The target is a carboxymuconolactone decarboxylase-like domain-containing protein from Bacillota.

Target sequence: MVDNCFGDYYTRQGLNYQERELMTFCYLAAQGGVEPQLEGHAEANIQNGNDYLFLIKVISQNLPLIGYPRSLNALRCATEAKAKVEEQ

Starting nanobody, numbered sequentially like the target: EVQLVESGGGLVQPGGSLRLSCAASGGTISYSSVGWFRQAPGKEREFVAAILVIDDDPAYADSVKGRFTISADNSKNTAYLQMNSLKPEDTAVYYCAKRHLNRWADWGQGTLVTVSS

Predicted complex (target, then binder):
């Protein structure tokens, strides 16, 4: 099925494209102050297999590490990204 | 809904080159993946190349590695497939597609590439 063959070609050094994009989302969430990039990478996650509810779980698990302001910011950006995906 | 329009197909001799374009409208490619697929007569559609646009991160089928290069230009909302060292086996209708919710949901109508003497 054409939907699955794409992922096999992105695997390098043990991380697939979904794992790399998730790591990028998490780094940007922790950094703060980069909302356009954070929203863009949230959208990329949603479009490529790490859906909105999964990102919410990830944000929740990272809360003790990055605190409430960074977590609420990440939630806002992920929610905006979800809305943009749904408009497409 | 994103609309995709391929262009650049044609007739070329073995060893030649073509550049395909996939222009998107109605939505941006910046935060998704764009892929190229091809279908030869009587065969199933097969993956050729894809690019995760925001990271500029390409991937290729083994049969085209080293000969084809996928790229994207966000300012033009367009993806490209540079095809070099073309072989008769590359003859097919080439389709571009855009990823949406982890599926290749938006497809162009295709552009014919014929590699023949």
């Amino acid at each position: 099925m054409v939907d699955n063959c794409f992922g096999d070609y992105y695997t390098r050094q043990g991380l697939n494209y979904q794992e790399r994009e998730l790591m990028t989302f998490c780094y940007l969430a922790a950094q703060g102050g980069v909302e356009p990039q954070l929203e863009g990478h949230a959208e990329a996650n949603i479009q490529n297999g790490n859906d909105y509810l999964f990102l919410i779980k990830v944000i929740s698990q990272n809360l003790p590490l990055i605190g409430y302001p960074r977590s609420l910011n990440a939630l806002r950006c992920a929610t905006e990204a979800k809305a943009k995906v749904e408009e497409q | 809904e994103v609309q995709l329009v391929e262009s650049g197909g044609g007739l070329v001799q073995p060893g030649g080159s073509l550049r395909l374009s996939c222009a998107a409208s109605g939505g941006t490619i910046s935060y998704s993946s764009v892929g190229w697929f091809r279908q030869a007569p009587g065969k199933e559609r097969e993956f050729v190349a894809a690019i995760l646009v925001i990271d500029d991160d390409p991937a290729y089928a083994d049969s085209v590695k080293g000969r084809f290069t996928i790229s994207a230009d966000n300012s033009k909302n367009t993806a490209y497939l540079q095809m070099n060292s073309l072989k008769p086996e590359d003859t097919a209708v080439y389709y571009c597609a855009k990823r949406h919710l982890n599926r290749w949901a938006d497809w162009g109508q295709g552009t014919l590439v014929t590699v023949s003497s």

All structures here are modeled, so every effect on binding is a prediction rather than a measurement.

## Candidate 1: L101F

Q: In the binder's CDR3, Leu101 rests against target Val85 and hydrogen-bonds through its backbone to target Gln47. Does L101F damage predicted binding?

A: It does; predicted binding suffers greatly. The variant has no reliable placement on the target. The site may be sensitive to side-chain shape, even when the replacement is also hydrophobic.

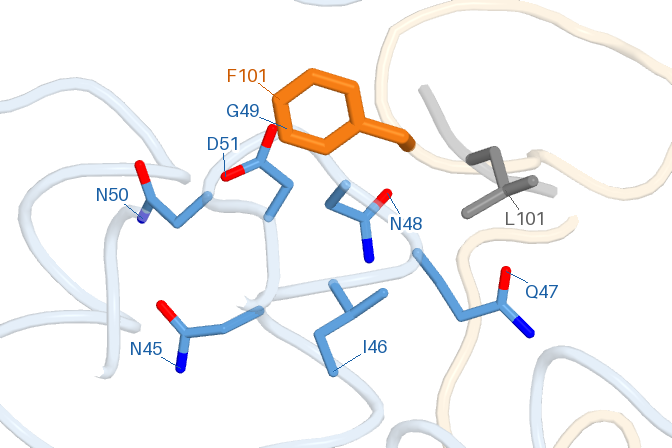
L101F laid onto the earlier design's pose near target Ile46, Gln47 and Asn48, with the old side chain gray, the new one orange and target residues blue. These views use one predicted model apiece and draw its polar contacts as dashes; the text follows the consensus of the predictions, so the two can differ.

## Candidate 2: Y31R and H100Y

Q: Binder Tyr31, in CDR1, lies against target Gly40 and Glu43. Binder His100, in CDR3, hydrogen-bonds to target Gln47 and contacts Val85 and Gln88. Could you tell me whether Y31R with H100Y improves predicted affinity?

A: No, predicted affinity drops sharply, and no convincing complex forms in the model. Either replacement, or both, could be responsible.

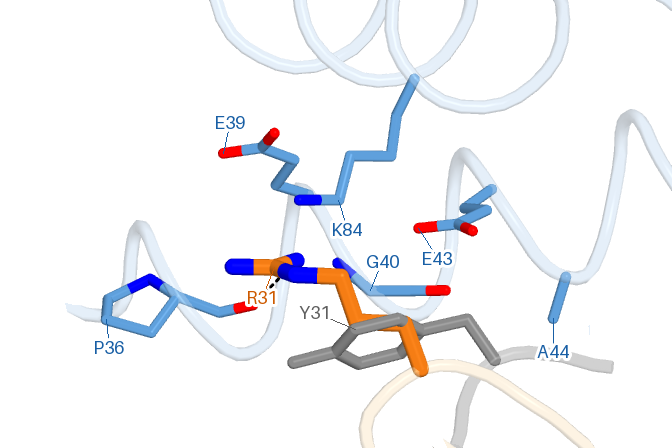
Y31R beside target Gly40, Glu43 and Ala44.

## Candidate 3: K98F and L101F

Q: Binder Lys98, in CDR3, hydrogen-bonds to target Gln88, while Leu101 meets target Gln47 and Val85. Is the K98F, L101F variant predicted to be affinity-enhancing, affinity-reducing or neutral?

A: Strongly affinity-reducing in the prediction, with an uncertain binding position. L101F alone already does this, so little can be learned about K98F.

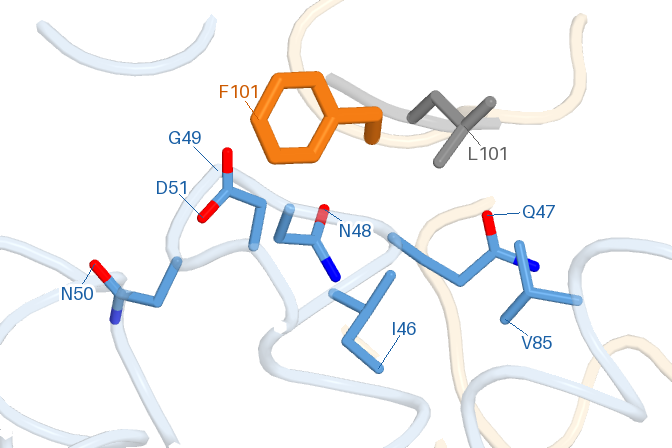
L101F laid onto the earlier design's pose near target Gln47 and Val85.

## Candidate 4: Y31L

Q: Binder Tyr31 covers target Gly40 and Glu43. Which direction does modeled binding move with Y31L?

A: Steeply downward, leaving no dependable modeled pose. Glycine has no side chain and exposes a flat patch of helix, which a broad ring probably covers better than branched leucine does.

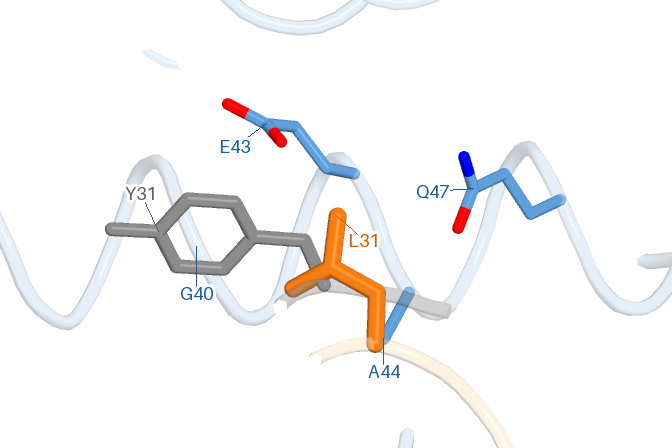
Y31L near target Gly40, Glu43 and Gln47.

## Candidate 5: L101G

Q: The side chain of binder Leu101 touches target Val85. Can L101G be regarded as beneficial for predicted engagement?

A: No, it is predicted to be detrimental, and the pose is unresolved. Glycine gives up hydrophobic contact and may loosen the loop. Since phenylalanine also loses, leucine's particular size and shape seem to matter.

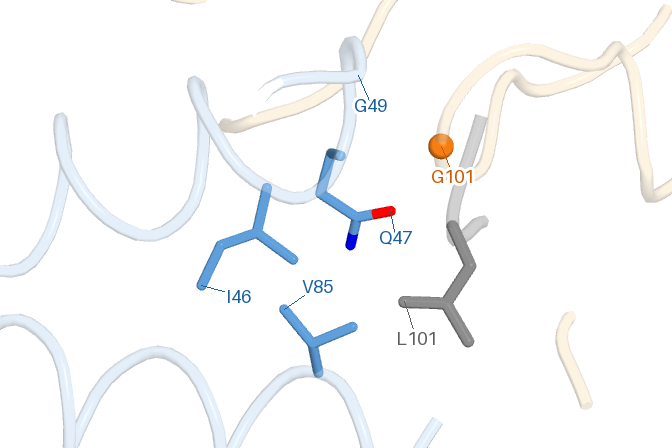
L101G near target Ile46, Gln47 and Val85.

## Candidate 6: A50M

Q: Binder Ala50, in CDR2, contacts target Phe6. Compared with the running best, does the A50M version have improved predicted binding?

A: No, predicted binding is on a par. Met50 lies against target Tyr10 and Tyr17 instead, and binder Asp57 gains packing and a backbone hydrogen bond with Tyr17. This looks like an even trade among aromatic neighbors. The starting design remains the running best.

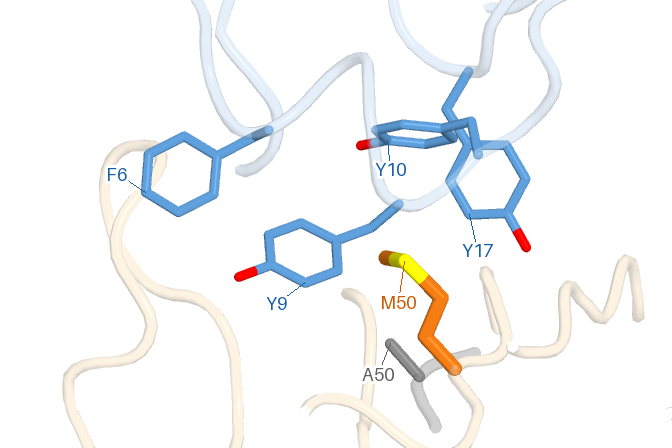
A50M among target Phe6, Tyr9, Tyr10 and Tyr17.

## Candidate 7: Y31S and I54H

Q: Binder Tyr31 touches target Gly40 and Glu43, and binder Ile54, in CDR2, touches Gly40 and His41. Assess whether Y31S with I54H damages predicted binding.

A: It does; predicted binding suffers badly, with no settled pose. Both side chains covering Gly40 become more polar, which may strip useful packing, but their effects cannot be separated.

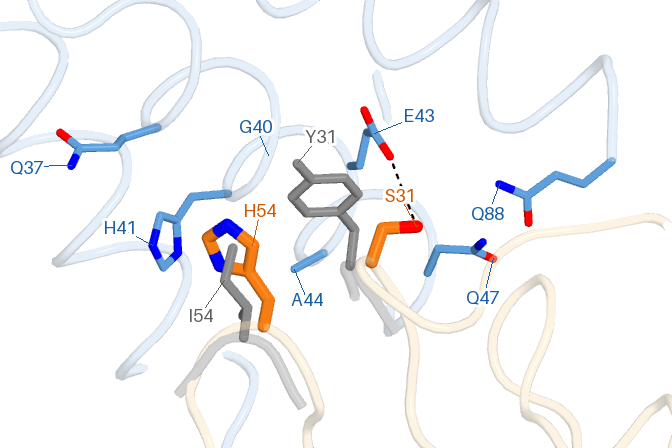
Y31S and I54H near target Gly40, His41 and Glu43.

## Candidate 8: D55S

Q: Binder Asp55, in CDR2, sits close to target Glu21, and both are negatively charged. Would you tell me whether D55S improves predicted affinity?

A: Yes, predicted affinity improves. Ser55 hydrogen-bonds to Glu21, so the likely reason is that a neutral hydroxyl turns repulsion into attraction. D55S is carried forward in the new running best.

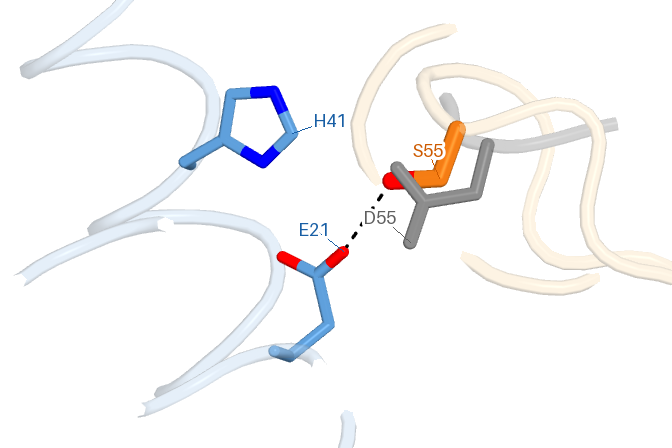
D55S beside target Glu21 and His41.

## Candidate 9: Y31S and L52P

Q: Binder Tyr31 lies on target Gly40 and Glu43, and binder Leu52, in CDR2, on target Tyr17 and Glu21. Classify Y31S with L52P as enhancing, reducing or neutral for predicted affinity.

A: Strongly reducing, by prediction, and the nanobody cannot be placed with confidence. Serine removes the ring and proline may distort CDR2; either could explain the loss.

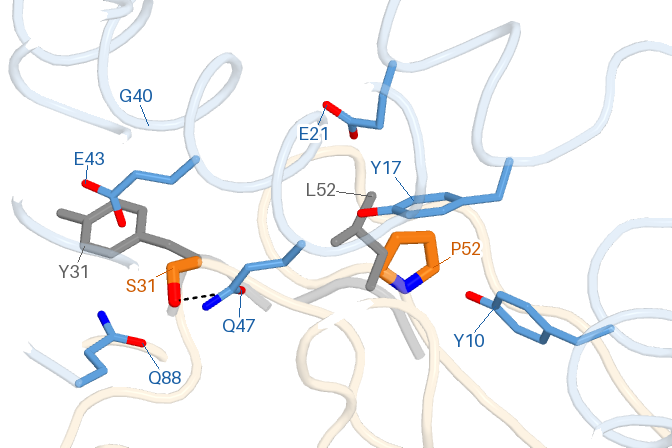
Y31S and L52P near target Tyr17, Glu21, Gly40 and Glu43.

## Candidate 10: Y31V and L101R

Q: Binder Tyr31 contacts target Gly40 and Glu43, while Leu101 contacts target Val85 and makes backbone hydrogen bonds with Gln47. Which way does predicted binding move with Y31V and L101R?

A: Downward, with no trustworthy modeled pose. Valine may cover too little surface, and arginine may suit Val85 poorly, but neither is tested alone.

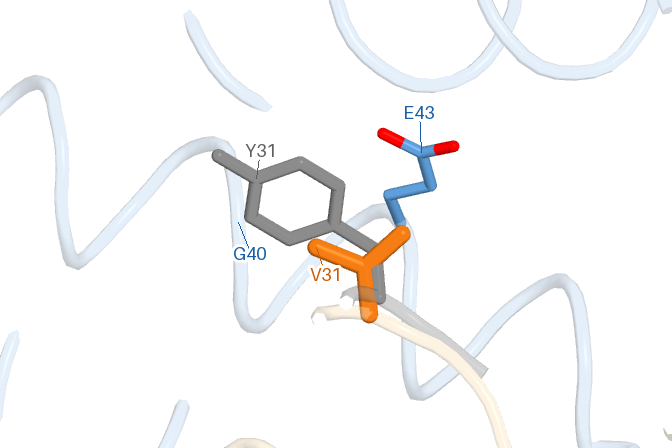
Y31V beside target Gly40 and Glu43.

## Candidate 11: P58W

Q: Binder Pro58, in CDR2, has no consistent contact with the target. Can P58W be regarded as beneficial for modeled engagement?

A: No, it is inconsequential in the model and is not kept. Trp58 only grazes target Tyr10 and Arg12, while binder Ala59 gains contact with target Tyr9. The large ring probably buries too little surface to matter.

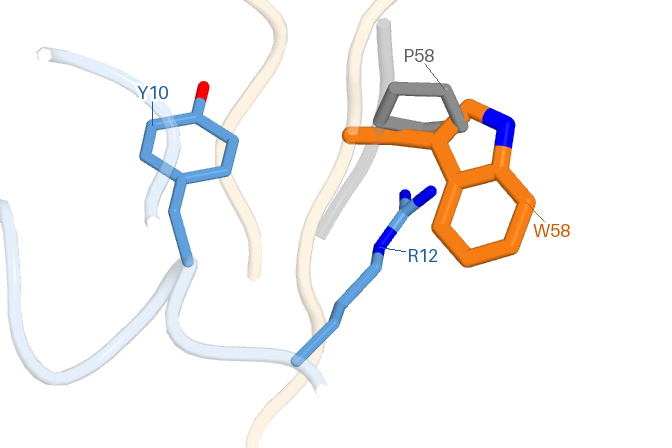
P58W near target Tyr10 and Arg12.

## Candidate 12: A50G and L101D

Q: Binder Ala50 touches target Phe6, and Leu101 engages target Gln47 and Val85. Against the running best, does A50G with L101D have improved predicted binding?

A: No, predicted binding declines heavily, and no clear pose emerges. A charge beside hydrophobic Val85 is a plausible cause, though losing alanine's methyl group may contribute.

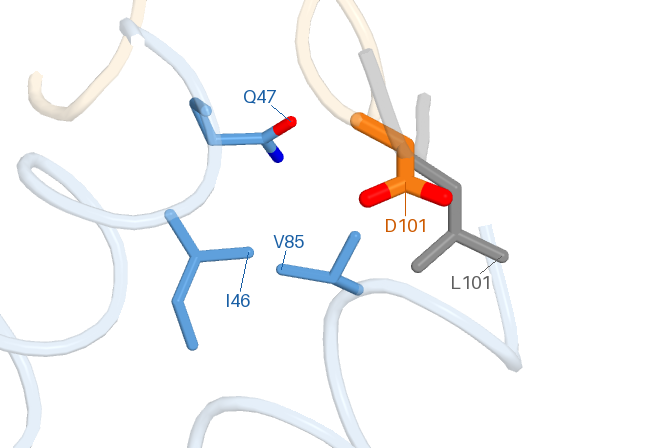
L101D near target Ile46, Gln47 and Val85.

## Candidate 13: R99K

Q: Binder Arg99, in CDR3, forms a salt bridge with target Asp3 and leans on Phe6. Assess whether R99K damages predicted binding.

A: It doesn't; predicted binding improves. Lys99 lightly brushes target Gln47 and Asn48, and binder Asp57 and Ala59 gain contact with target Tyr17. Binder Phe37 and Trp107 lose target Val2, and Trp104 loses its packing against Asp3. The target's N-terminal segment may be dispensable, although the contacts do not fully explain the gain. R99K joins D55S in the running best.

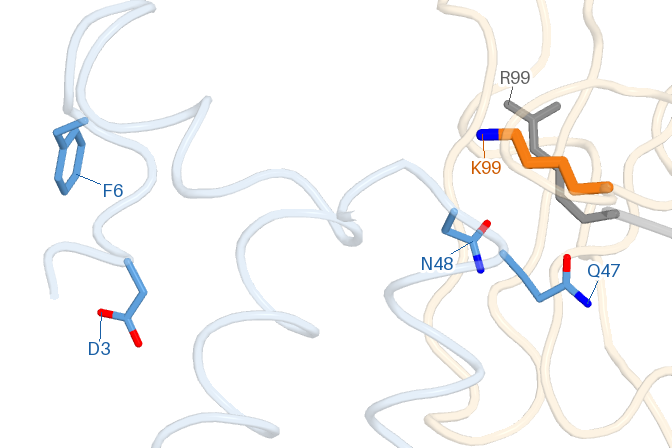
R99K with target Asp3, Phe6, Gln47 and Asn48.

## Candidate 14: A50M and N102S

Q: Binder Ala50 now touches target Tyr17. Binder Asn102, in CDR3, pairs backbone to backbone with target Gln47 and lies against Asn48 and Gly49. Could you tell me whether A50M with N102S improves predicted affinity?

A: No, predicted affinity drops steeply. Met50 still touches Tyr17, but binder Ala59 no longer does. Ser102 keeps the Gln47 bond and trades its packing for a hydrogen bond to the Gly49 backbone. That lost packing is a suspect, but A50M was neutral only in an earlier design, so the cause stays open.

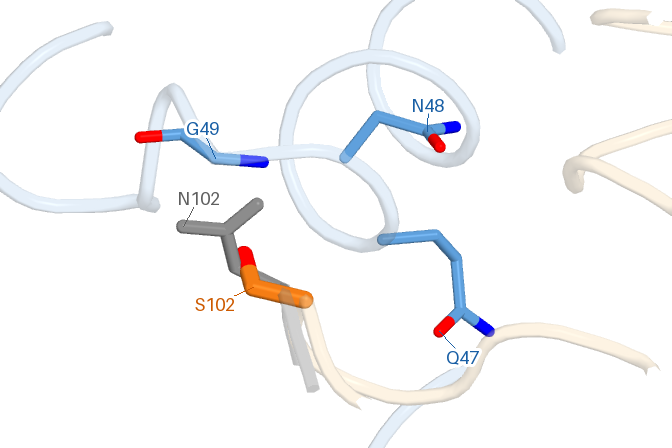
N102S beside target Gln47, Asn48 and Gly49.

## Candidate 15: L101F

Q: With D55S and R99K in place, binder Leu101 still meets target Gln47 and Val85. Is L101F predicted to be affinity-enhancing, affinity-reducing or neutral here?

A: Strongly affinity-reducing in the model. Phe101 keeps the backbone bond and contacts target Ile46, Val85 and Glu86, and binder Lys98 gains a hydrogen bond to target Gln88. However, binder His100 loses its hydrogen bond to Gln47. The ring may shift the loop at a cost that extra contact cannot repay.

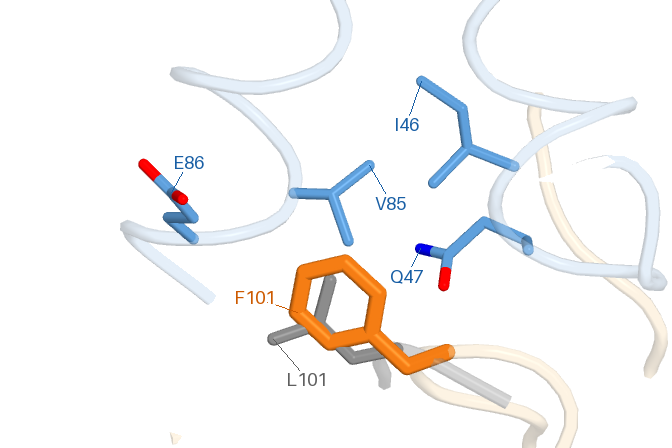
L101F among target Ile46, Gln47, Val85 and Glu86.

## Candidate 16: S30K and P58W

Q: Binder Ser30, in CDR1, makes no lasting target contact, and Pro58 now skims target Tyr17 and Arg20. Which direction does predicted binding move with S30K and P58W?

A: Upward, in the prediction, and both replacements are kept. Lys30 makes no lasting contact either, and Trp58 skims the same residues, so contacts do not explain the gain. P58W was neutral in an earlier design and S30K is never tested alone, so neither can take the credit.

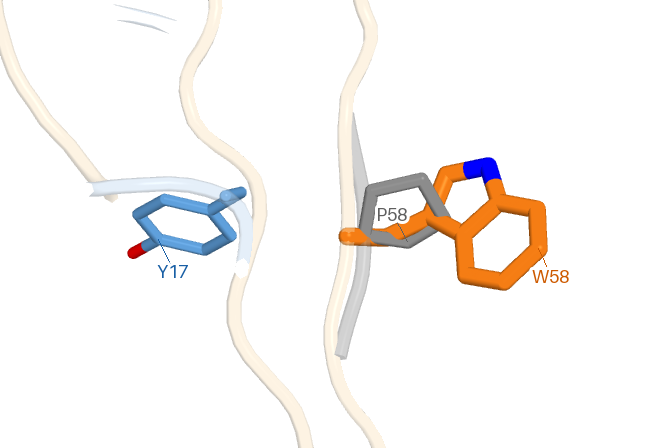
P58W beside target Tyr17.

## The overall best

Candidate 16, carrying S30K, D55S, P58W and R99K, is the overall best. It is predicted to bind far better than the start, with moderate confidence in the modeled interface.

Final sequence: EVQLVESGGGLVQPGGSLRLSCAASGGTIKYSSVGWFRQAPGKEREFVAAILVISDDWAYADSVKGRFTISADNSKNTAYLQMNSLKPEDTAVYYCAKKHLNRWADWGQGTLVTVSS

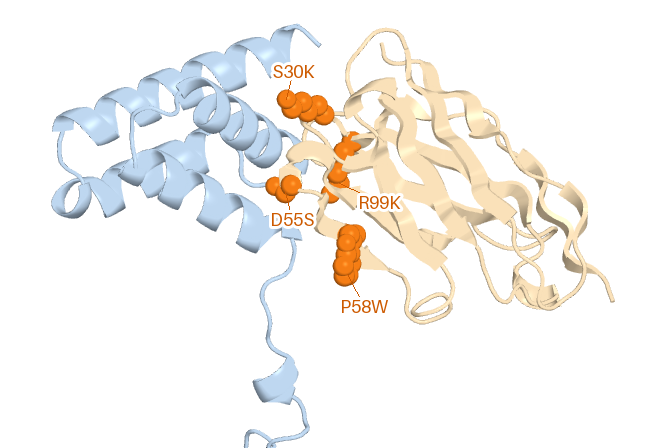
The whole final complex, with the target pale blue, the binder pale orange and the side chains of S30K, D55S, P58W and R99K as orange spheres.

## What this target wants

The predictions favor a binder that covers the helical surface from target Gly40 to Asn48. Binder Tyr31 and Ile54 shield Gly40, apparently best with a broad ring at 31. In CDR3, His100, Leu101 and Asn102 all hydrogen-bond to target Gln47, with leucine supplying a medium-sized hydrophobic side chain against Val85. Lysine, lying against target Asn48, is favored over arginine at binder position 99.

Around target Tyr17, the modeled interface relies on packing from binder Ala50, Leu52, Asp57 and Ala59. Asp57 also forms a salt bridge with target Arg20, while target Glu21 is best met by a neutral hydrogen-bond donor such as binder Ser55.

The predictions argue against a negative charge at binder position 55, leucine at 31, and phenylalanine or glycine at 101. Other replacements at 31 and 101, and those at 52, 54, 100 and 102, lose only in pairs, so their individual costs remain uncertain.